# Minibinder mutations against an Actinomycetota cation-binding protein

The target is a cation-binding protein from Actinomycetota.

Target sequence: MDITELILVDHDRQRRGFALSDEAQGAKADNETVQAIWDGLAVLLDAHADAEEKFFYPRLLDLGKEGDDETEDAIGDHNDIRDAVRAAGTHRAGSQVWWSCVADARTANSDHMGEEERGALADIRRGAPLALRRQLGLEFAAYEASRAGGQHIDRSDKDPDIYIEDHG

Starting binder: MISLSELFREYFEEAKEFAKELIDKINPEDFDSDPERIIFAFDYAFNFIFSLFEDYIEENGDDIELD

Structure prediction before any mutation:
Amino acid sequence: MDITELILVDHDRQRRGFALSDEAQGAKADNETVQAIWDGLAVLLDAHADAEEKFFYPRLLDLGKEGDDETEDAIGDHNDIRDAVRAAGTHRAGSQVWWSCVADARTANSDHMGEEERGALADIRRGAPLALRRQLGLEFAAYEASRAGGQHIDRSDKDPDIYIEDHG
Amino acid sequence: MISLSELFREYFEEAKEFAKELIDKINPEDFDSDPERIIFAFDYAFNFIFSLFEDYIEENGDDIELD
């Protein structure tokens, strides 16, 4: 139950969520259907970013060789993703502008996942012993579980420099 | 050769242990009832471990005996 493996499983769930959204768009699914798909995906995106900011990135700052730079980029990426999710919520599902917000979220999330998978996850594996990564994994999983219904998620944008000072 | 049945049993036992740890950690106030909390923990743990099991099968399928 390594936190880096849990993050990878979440990334696969997010990829499948966007793939399902893309399929629904191509099939011209009705607005209720695309809204339902998006509601689940939006919660997954926001809960994941929240959980990473509570349990992964504070330890990356302490133990990662490139922790400050990786965290600065990640907080910026999380802000971009949260902003796109929030923007989608201000438009009617299925509208042209709504799909543009969904596409913005997909692009920002895809870029973030790639950078995290190549950088931060490898860095924490080198810097943190397995026992700690397993402890963090349990905390990460429990935190996400409590937010799976969309409740109690911290969706606030954070200034990367302030975040790093608060957790560094 | 590794027996598929034995391999599955090992992953299943690990999923059960993860679920037990998760049940103890998650906040009961976040669920409508203890059965829902327990079911969620098992679902979460089994989906996670099953993803790892599938990856292992895909990477090592030639070394696995189907039984």

All structures and binding outcomes here are computed predictions, not measurements.

## D30→G/F48→Y

With D30→G/F48→Y, predicted binding stays about level. Binder loop residue 30 loses its hydrogen bond to target S146, while nearby binder I26 gains contact with target A145. In binder helix 2, Y48 keeps phenylalanine's contacts with target L6 and V9, but not M1 and E5. The starting binder remains the working design.

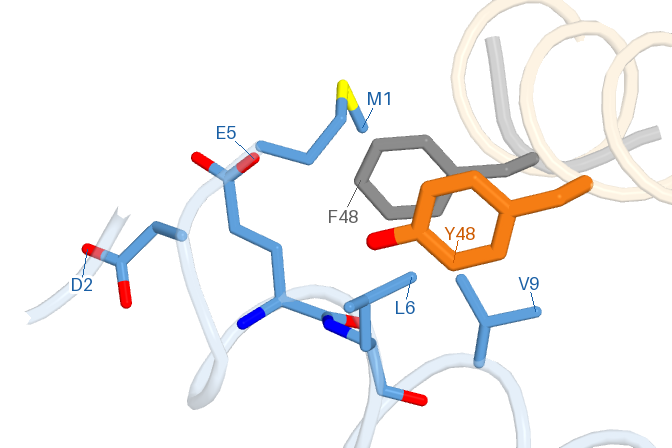
F48→Y beside target M1, D2, E5, L6 and V9, with the old side chain gray, the new one orange and target residues blue. These views use one predicted model apiece and draw its polar contacts as dashes; the text counts only contacts that most of the models share.

## F18→Y/E21→D

Per the model, binding after F18→Y/E21→D moves downward. In binder helix 1, F18 lies against target M1, L6, L138 and A141, and E21 against target L138. The mutant has no reliable placement and is dropped. An added hydroxyl or a shorter acid may suit this nonpolar patch poorly.

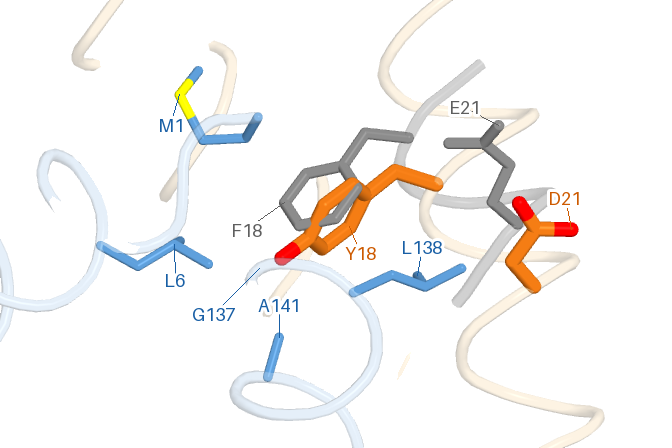
F18→Y/E21→D with target M1, L6, G137, L138 and A141.

## S3→K/F48→I

The binder with S3→K/F48→I is a stronger predicted hit than the working design, and replaces it. Binder loop position 3 makes no lasting contact either way. I48 keeps target L6 and V9 but gives up M1 and E5, and binder F18 leaves target L6. These losses do not explain the gain, though a smaller side chain may fit position 48 better.

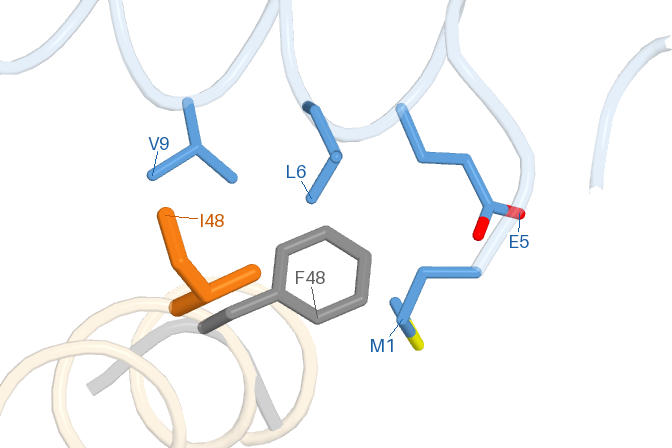
F48→I with target M1, E5, L6 and V9.

## I48→V/S51→T

Predicted affinity following I48→V/S51→T increases greatly, and both mutations carry forward. V48 still meets target L6 and V9, while T51, also in helix 2, keeps serine's contact with target V9 and adds a methyl group. The pair may fit around that valine more snugly. Binder D55 moves away from the like-charged target D12, possibly easing repulsion. Binder F18 trades target A141 for L6, and binder L52 leaves target M1.

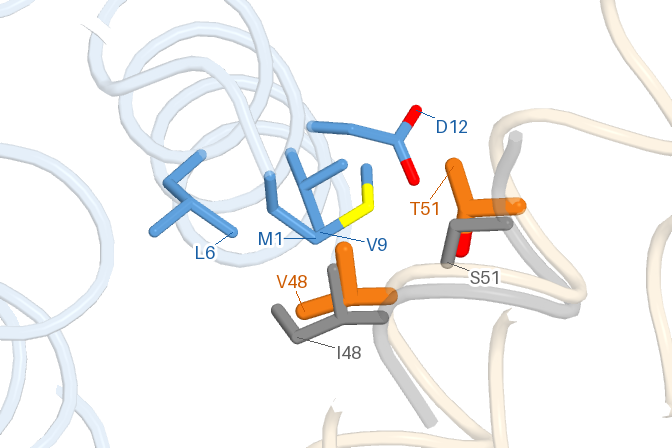
I48→V/S51→T with target M1, L6, V9 and D12.

## I26→E/V48→D

With I26→E/V48→D, predicted binding falls steeply, and the working design stands. Binder I26 normally covers target A142 and A145, and binder V48 covers target L6 and V9. The mutant finds no convincing pose, probably because burying carboxylates against nonpolar side chains is costly.

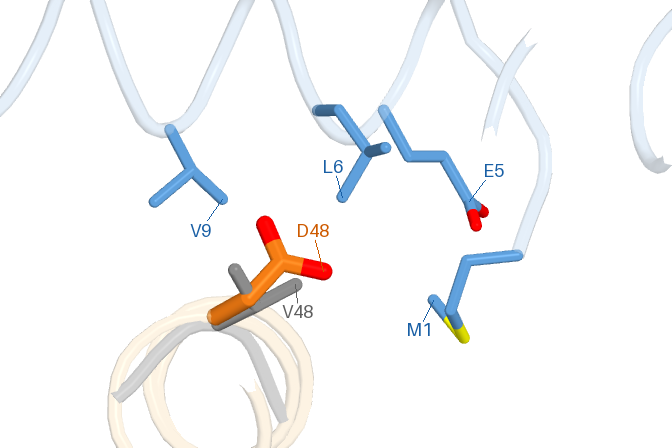
V48→D, overlaid on the earlier design's pose, with target M1, E5, L6 and V9.

## K20→L/I49→M

Modeled binding after K20→L/I49→M moves upward, and both mutations are kept. Position 20 in helix 1 stays off the target, and M49 in helix 2 only grazes target M1, where isoleucine makes fuller contact. The benefit may be indirect: binder F18 shifts from target L6 onto G137 and A141, although binder E14 also nears the like-charged target E5.

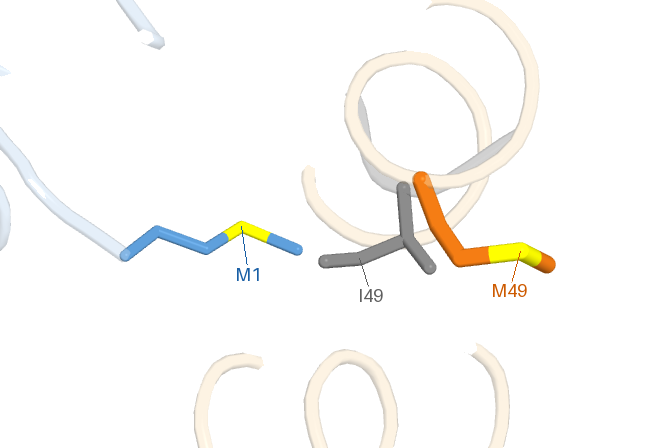
I49→M with target M1.

## F18→T/Y44→H

The F18→T/Y44→H mutant is a far weaker predicted hit and is discarded. In the working design, F18 rests on target M1, G137, L138 and A141, while Y44 in helix 2 touches target L6 and A141 and hydrogen-bonds to target E144. The mutant cannot be placed reliably, and its smaller, more polar side chains likely leave this surface poorly covered.

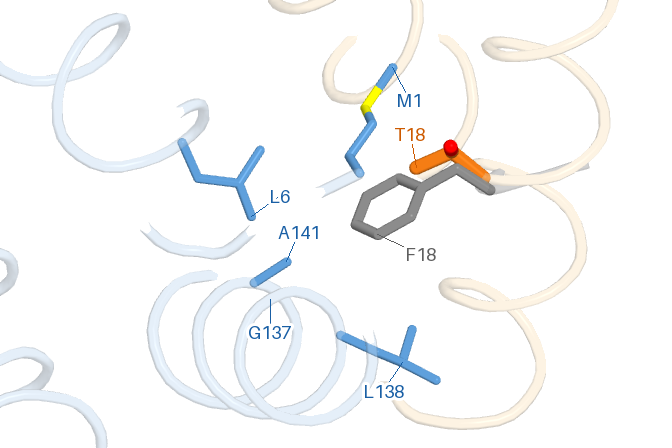
F18→T, overlaid on the earlier design's pose, with target M1, L6, G137, L138 and A141.

## K25→A/A45→S

Computed affinity following K25→A/A45→S increases, making this the working design. A25 in helix 1 retains target L138 but sheds lysine's contacts with target E139 and A142. S45 in helix 2, like alanine, only brushes target M1. Binder E14 gains a hydrogen bond to the target M1 backbone, which may help, though the mutated residues' own contacts offer no explanation.

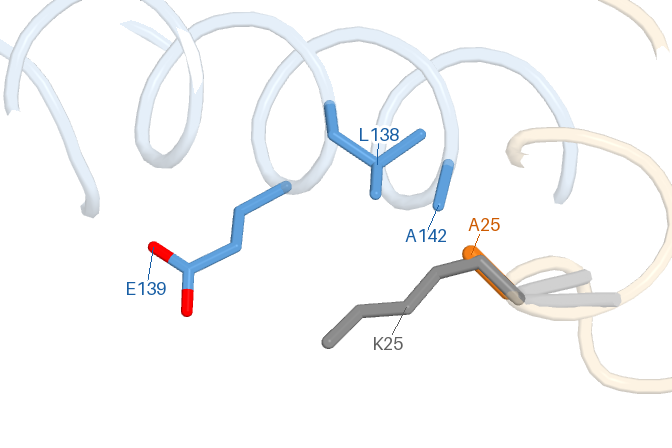
K25→A with target L138, E139 and A142.

## F18→E/L52→E

With F18→E/L52→E, predicted binding drops sharply, and neither mutation is kept. Acids replace the ring lying on target M1, G137, L138 and A141 and the helix 2 leucine lying on target E5 and V9. No dependable pose emerges. Buried charge and repulsion from target E5 are plausible causes.

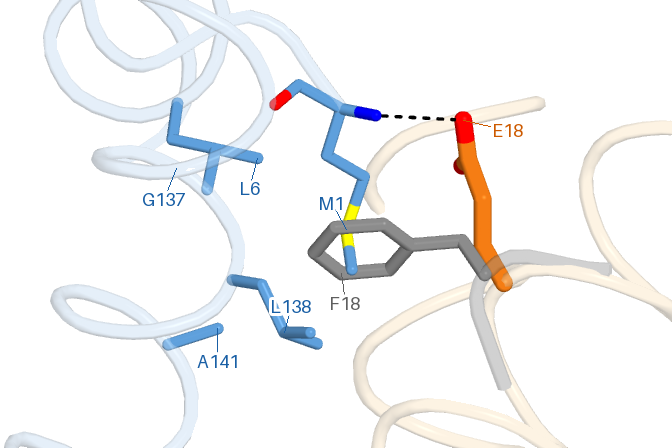
F18→E with target M1, L6, G137, L138 and A141.

## A15→E/F18→W

Per the model, binding after A15→E/F18→W moves far downward, so the working design stays. E15 in helix 1 presses on target M1, which alanine hardly reaches, and W18 swaps target G137 for L6. Binder E14 loses its hydrogen bond to target M1. Added bulk at either position may disturb the fit around the target's first residue.

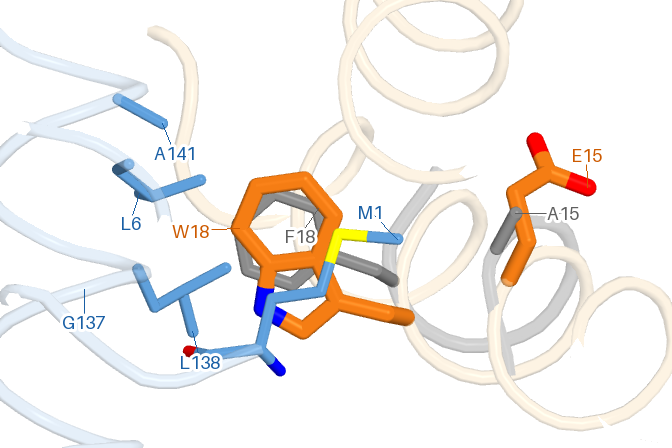
A15→E/F18→W with target M1, L6, G137, L138 and A141.

## D30→L/D43→S

The binder with D30→L/D43→S is a much weaker predicted hit and is set aside. L30 touches target S146 but cannot make aspartate's hydrogen bond, and binder position 43 has no lasting contact before or after. The earlier glycine mutant loses the same bond with little net effect, so that loss is at most a partial explanation.

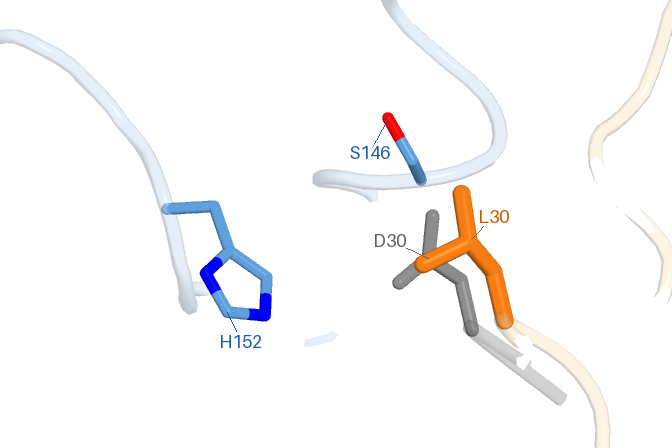
D30→L with target S146 and H152.

## D30→N/T51→I

Expected affinity following D30→N/T51→I decreases greatly, and the mutant is dropped. N30 preserves the hydrogen bond to target S146, and I51 meets target V9 and D12 as threonine does. However, binder D55 approaches target D12 again, and binder F31 loses target A145. Those shifts, or a larger hydrophobic group beside target D12, may be responsible.

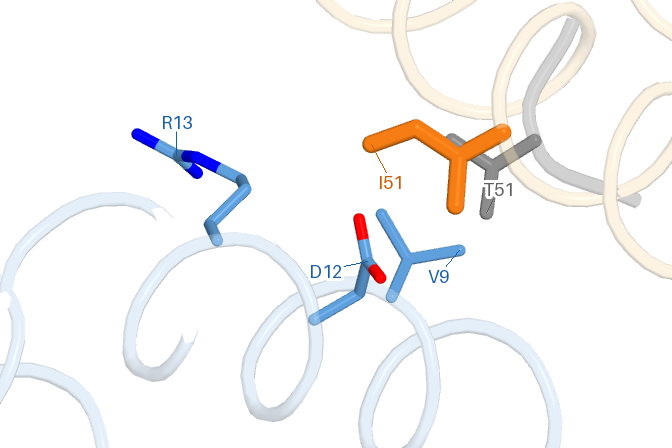
T51→I with target V9, D12 and R13.

## I26→W/S45→V

With I26→W/S45→V, predicted binding goes down steeply, leaving the working design unchanged. W26 keeps target A142 and A145 and adds a hydrogen bond to the A142 backbone, while position 45 still only skims target M1. Binder D30 loses its bond to target S146, and binder F31 and F40 leave target A145. The bulky indole may displace its neighbors.

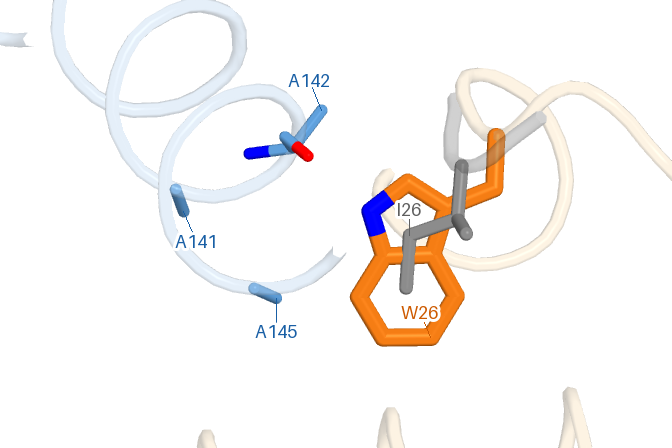
I26→W with target A141, A142 and A145.

## E14→D/F18→Y

Modeled binding after E14→D/F18→Y moves sharply downward, and neither mutation is retained. The shorter D14 in helix 1 loses contact with the target, including the bond to its M1 backbone. Y18 keeps target M1, L138 and A141 and hydrogen-bonds to the target G137 backbone. That new bond may not repay the lost one and the cost of burying a hydroxyl.

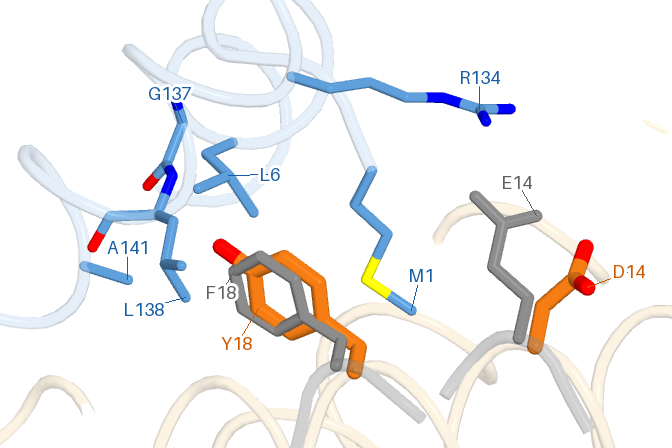
E14→D/F18→Y with target M1, L6, R134, G137, L138 and A141.

## D30→Y/Y44→L

The D30→Y/Y44→L mutant is a far weaker predicted hit and is not kept. Y30 rests on target S146 and H152 without aspartate's hydrogen bond. L44 gives up target L6 and the bond to target E144, and scarcely reaches target A141. Binder F18 gains target L6, but binder F31 loses target A145. Lost hydrogen bonds and thinner packing may both contribute.

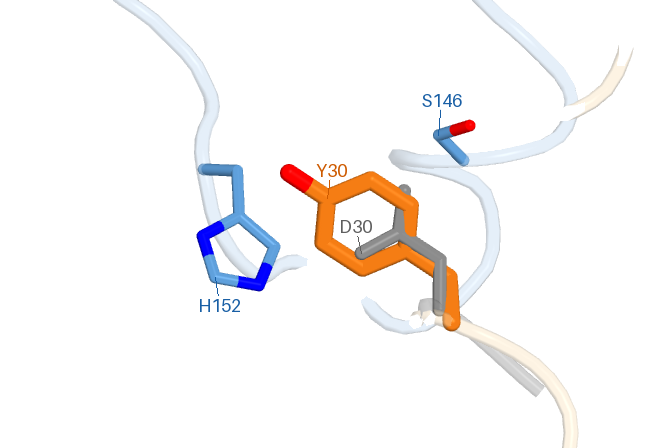
D30→Y with target S146 and H152.

## D30→L/S45→T

Computed affinity following D30→L/S45→T decreases, so the working design holds. L30 again touches target S146 without a hydrogen bond, and binder F31 leaves target A145. Binder T45 and M49 now settle against target M1, which apparently does not offset the losses in the loop.

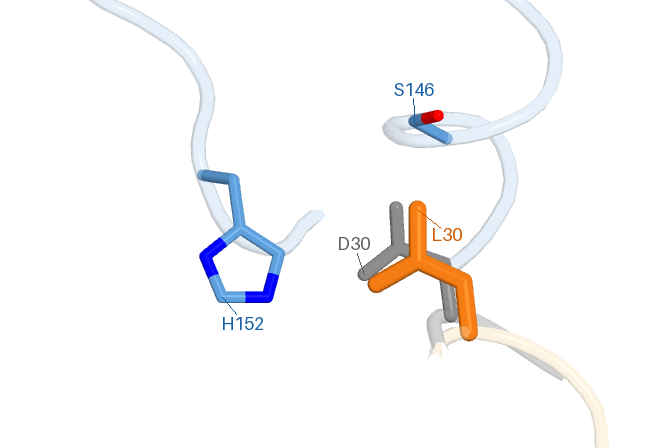
D30→L with target S146 and H152.

## L22→M/A25→S

With L22→M/A25→S, predicted binding goes down, and the mutant is dropped. L22 in helix 1 spans target L138, A141 and A142, whereas methionine reaches only A141. S25 keeps alanine's contact with target L138. Reduced coverage, or a hydroxyl beside that leucine, could explain the decline.

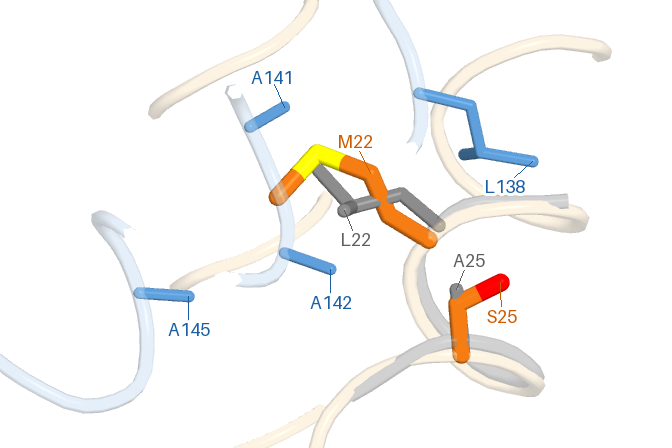
L22→M/A25→S with target L138, A141, A142 and A145.

## The final design and what the target favors

The best design carries S3→K/K20→L/K25→A/A45→S/F48→V/I49→M/S51→T. It is predicted to bind far better than the starting binder, with a confidently modeled interface.

Final binder: MIKLSELFREYFEEAKEFALELIDAINPEDFDSDPERIIFAFDYSFNVMFTLFEDYIEENGDDIELD

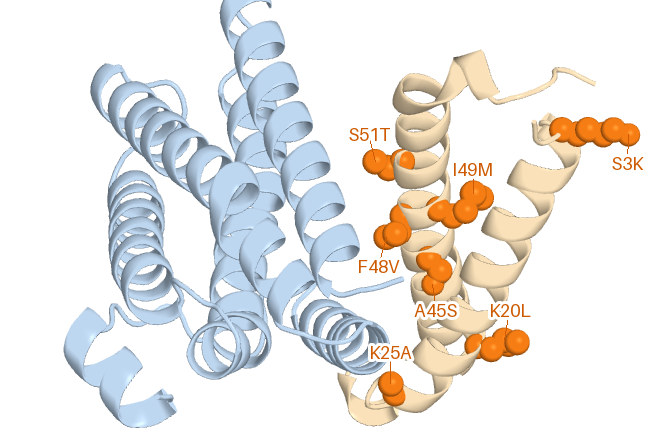
The final complex, with the target pale blue, the binder pale orange and side chains that differ from the start as orange spheres.

The predictions favor close nonpolar coverage of target M1, L6, V9, L138, A141, A142 and A145. On the binder, this comes from phenylalanine at 18, aliphatic L22, I26 and L52, and aromatic F31 and F40, with compact valine at 48 and threonine at 51 around target V9. They also favor keeping hydrogen bonds from binder E14 to the target M1 backbone, from binder D30 to target S146, and from binder Y44 to target E144.

Because the mutations come in pairs, individual contributions remain inferences. With that limit, the predictions argue against acids at binder positions 18, 26, 48 and 52, tryptophan at 26, isoleucine at 51 and smaller replacements for Y44. Every mutant that replaces binder F18 is predicted to bind more weakly, even one that gains a hydrogen bond.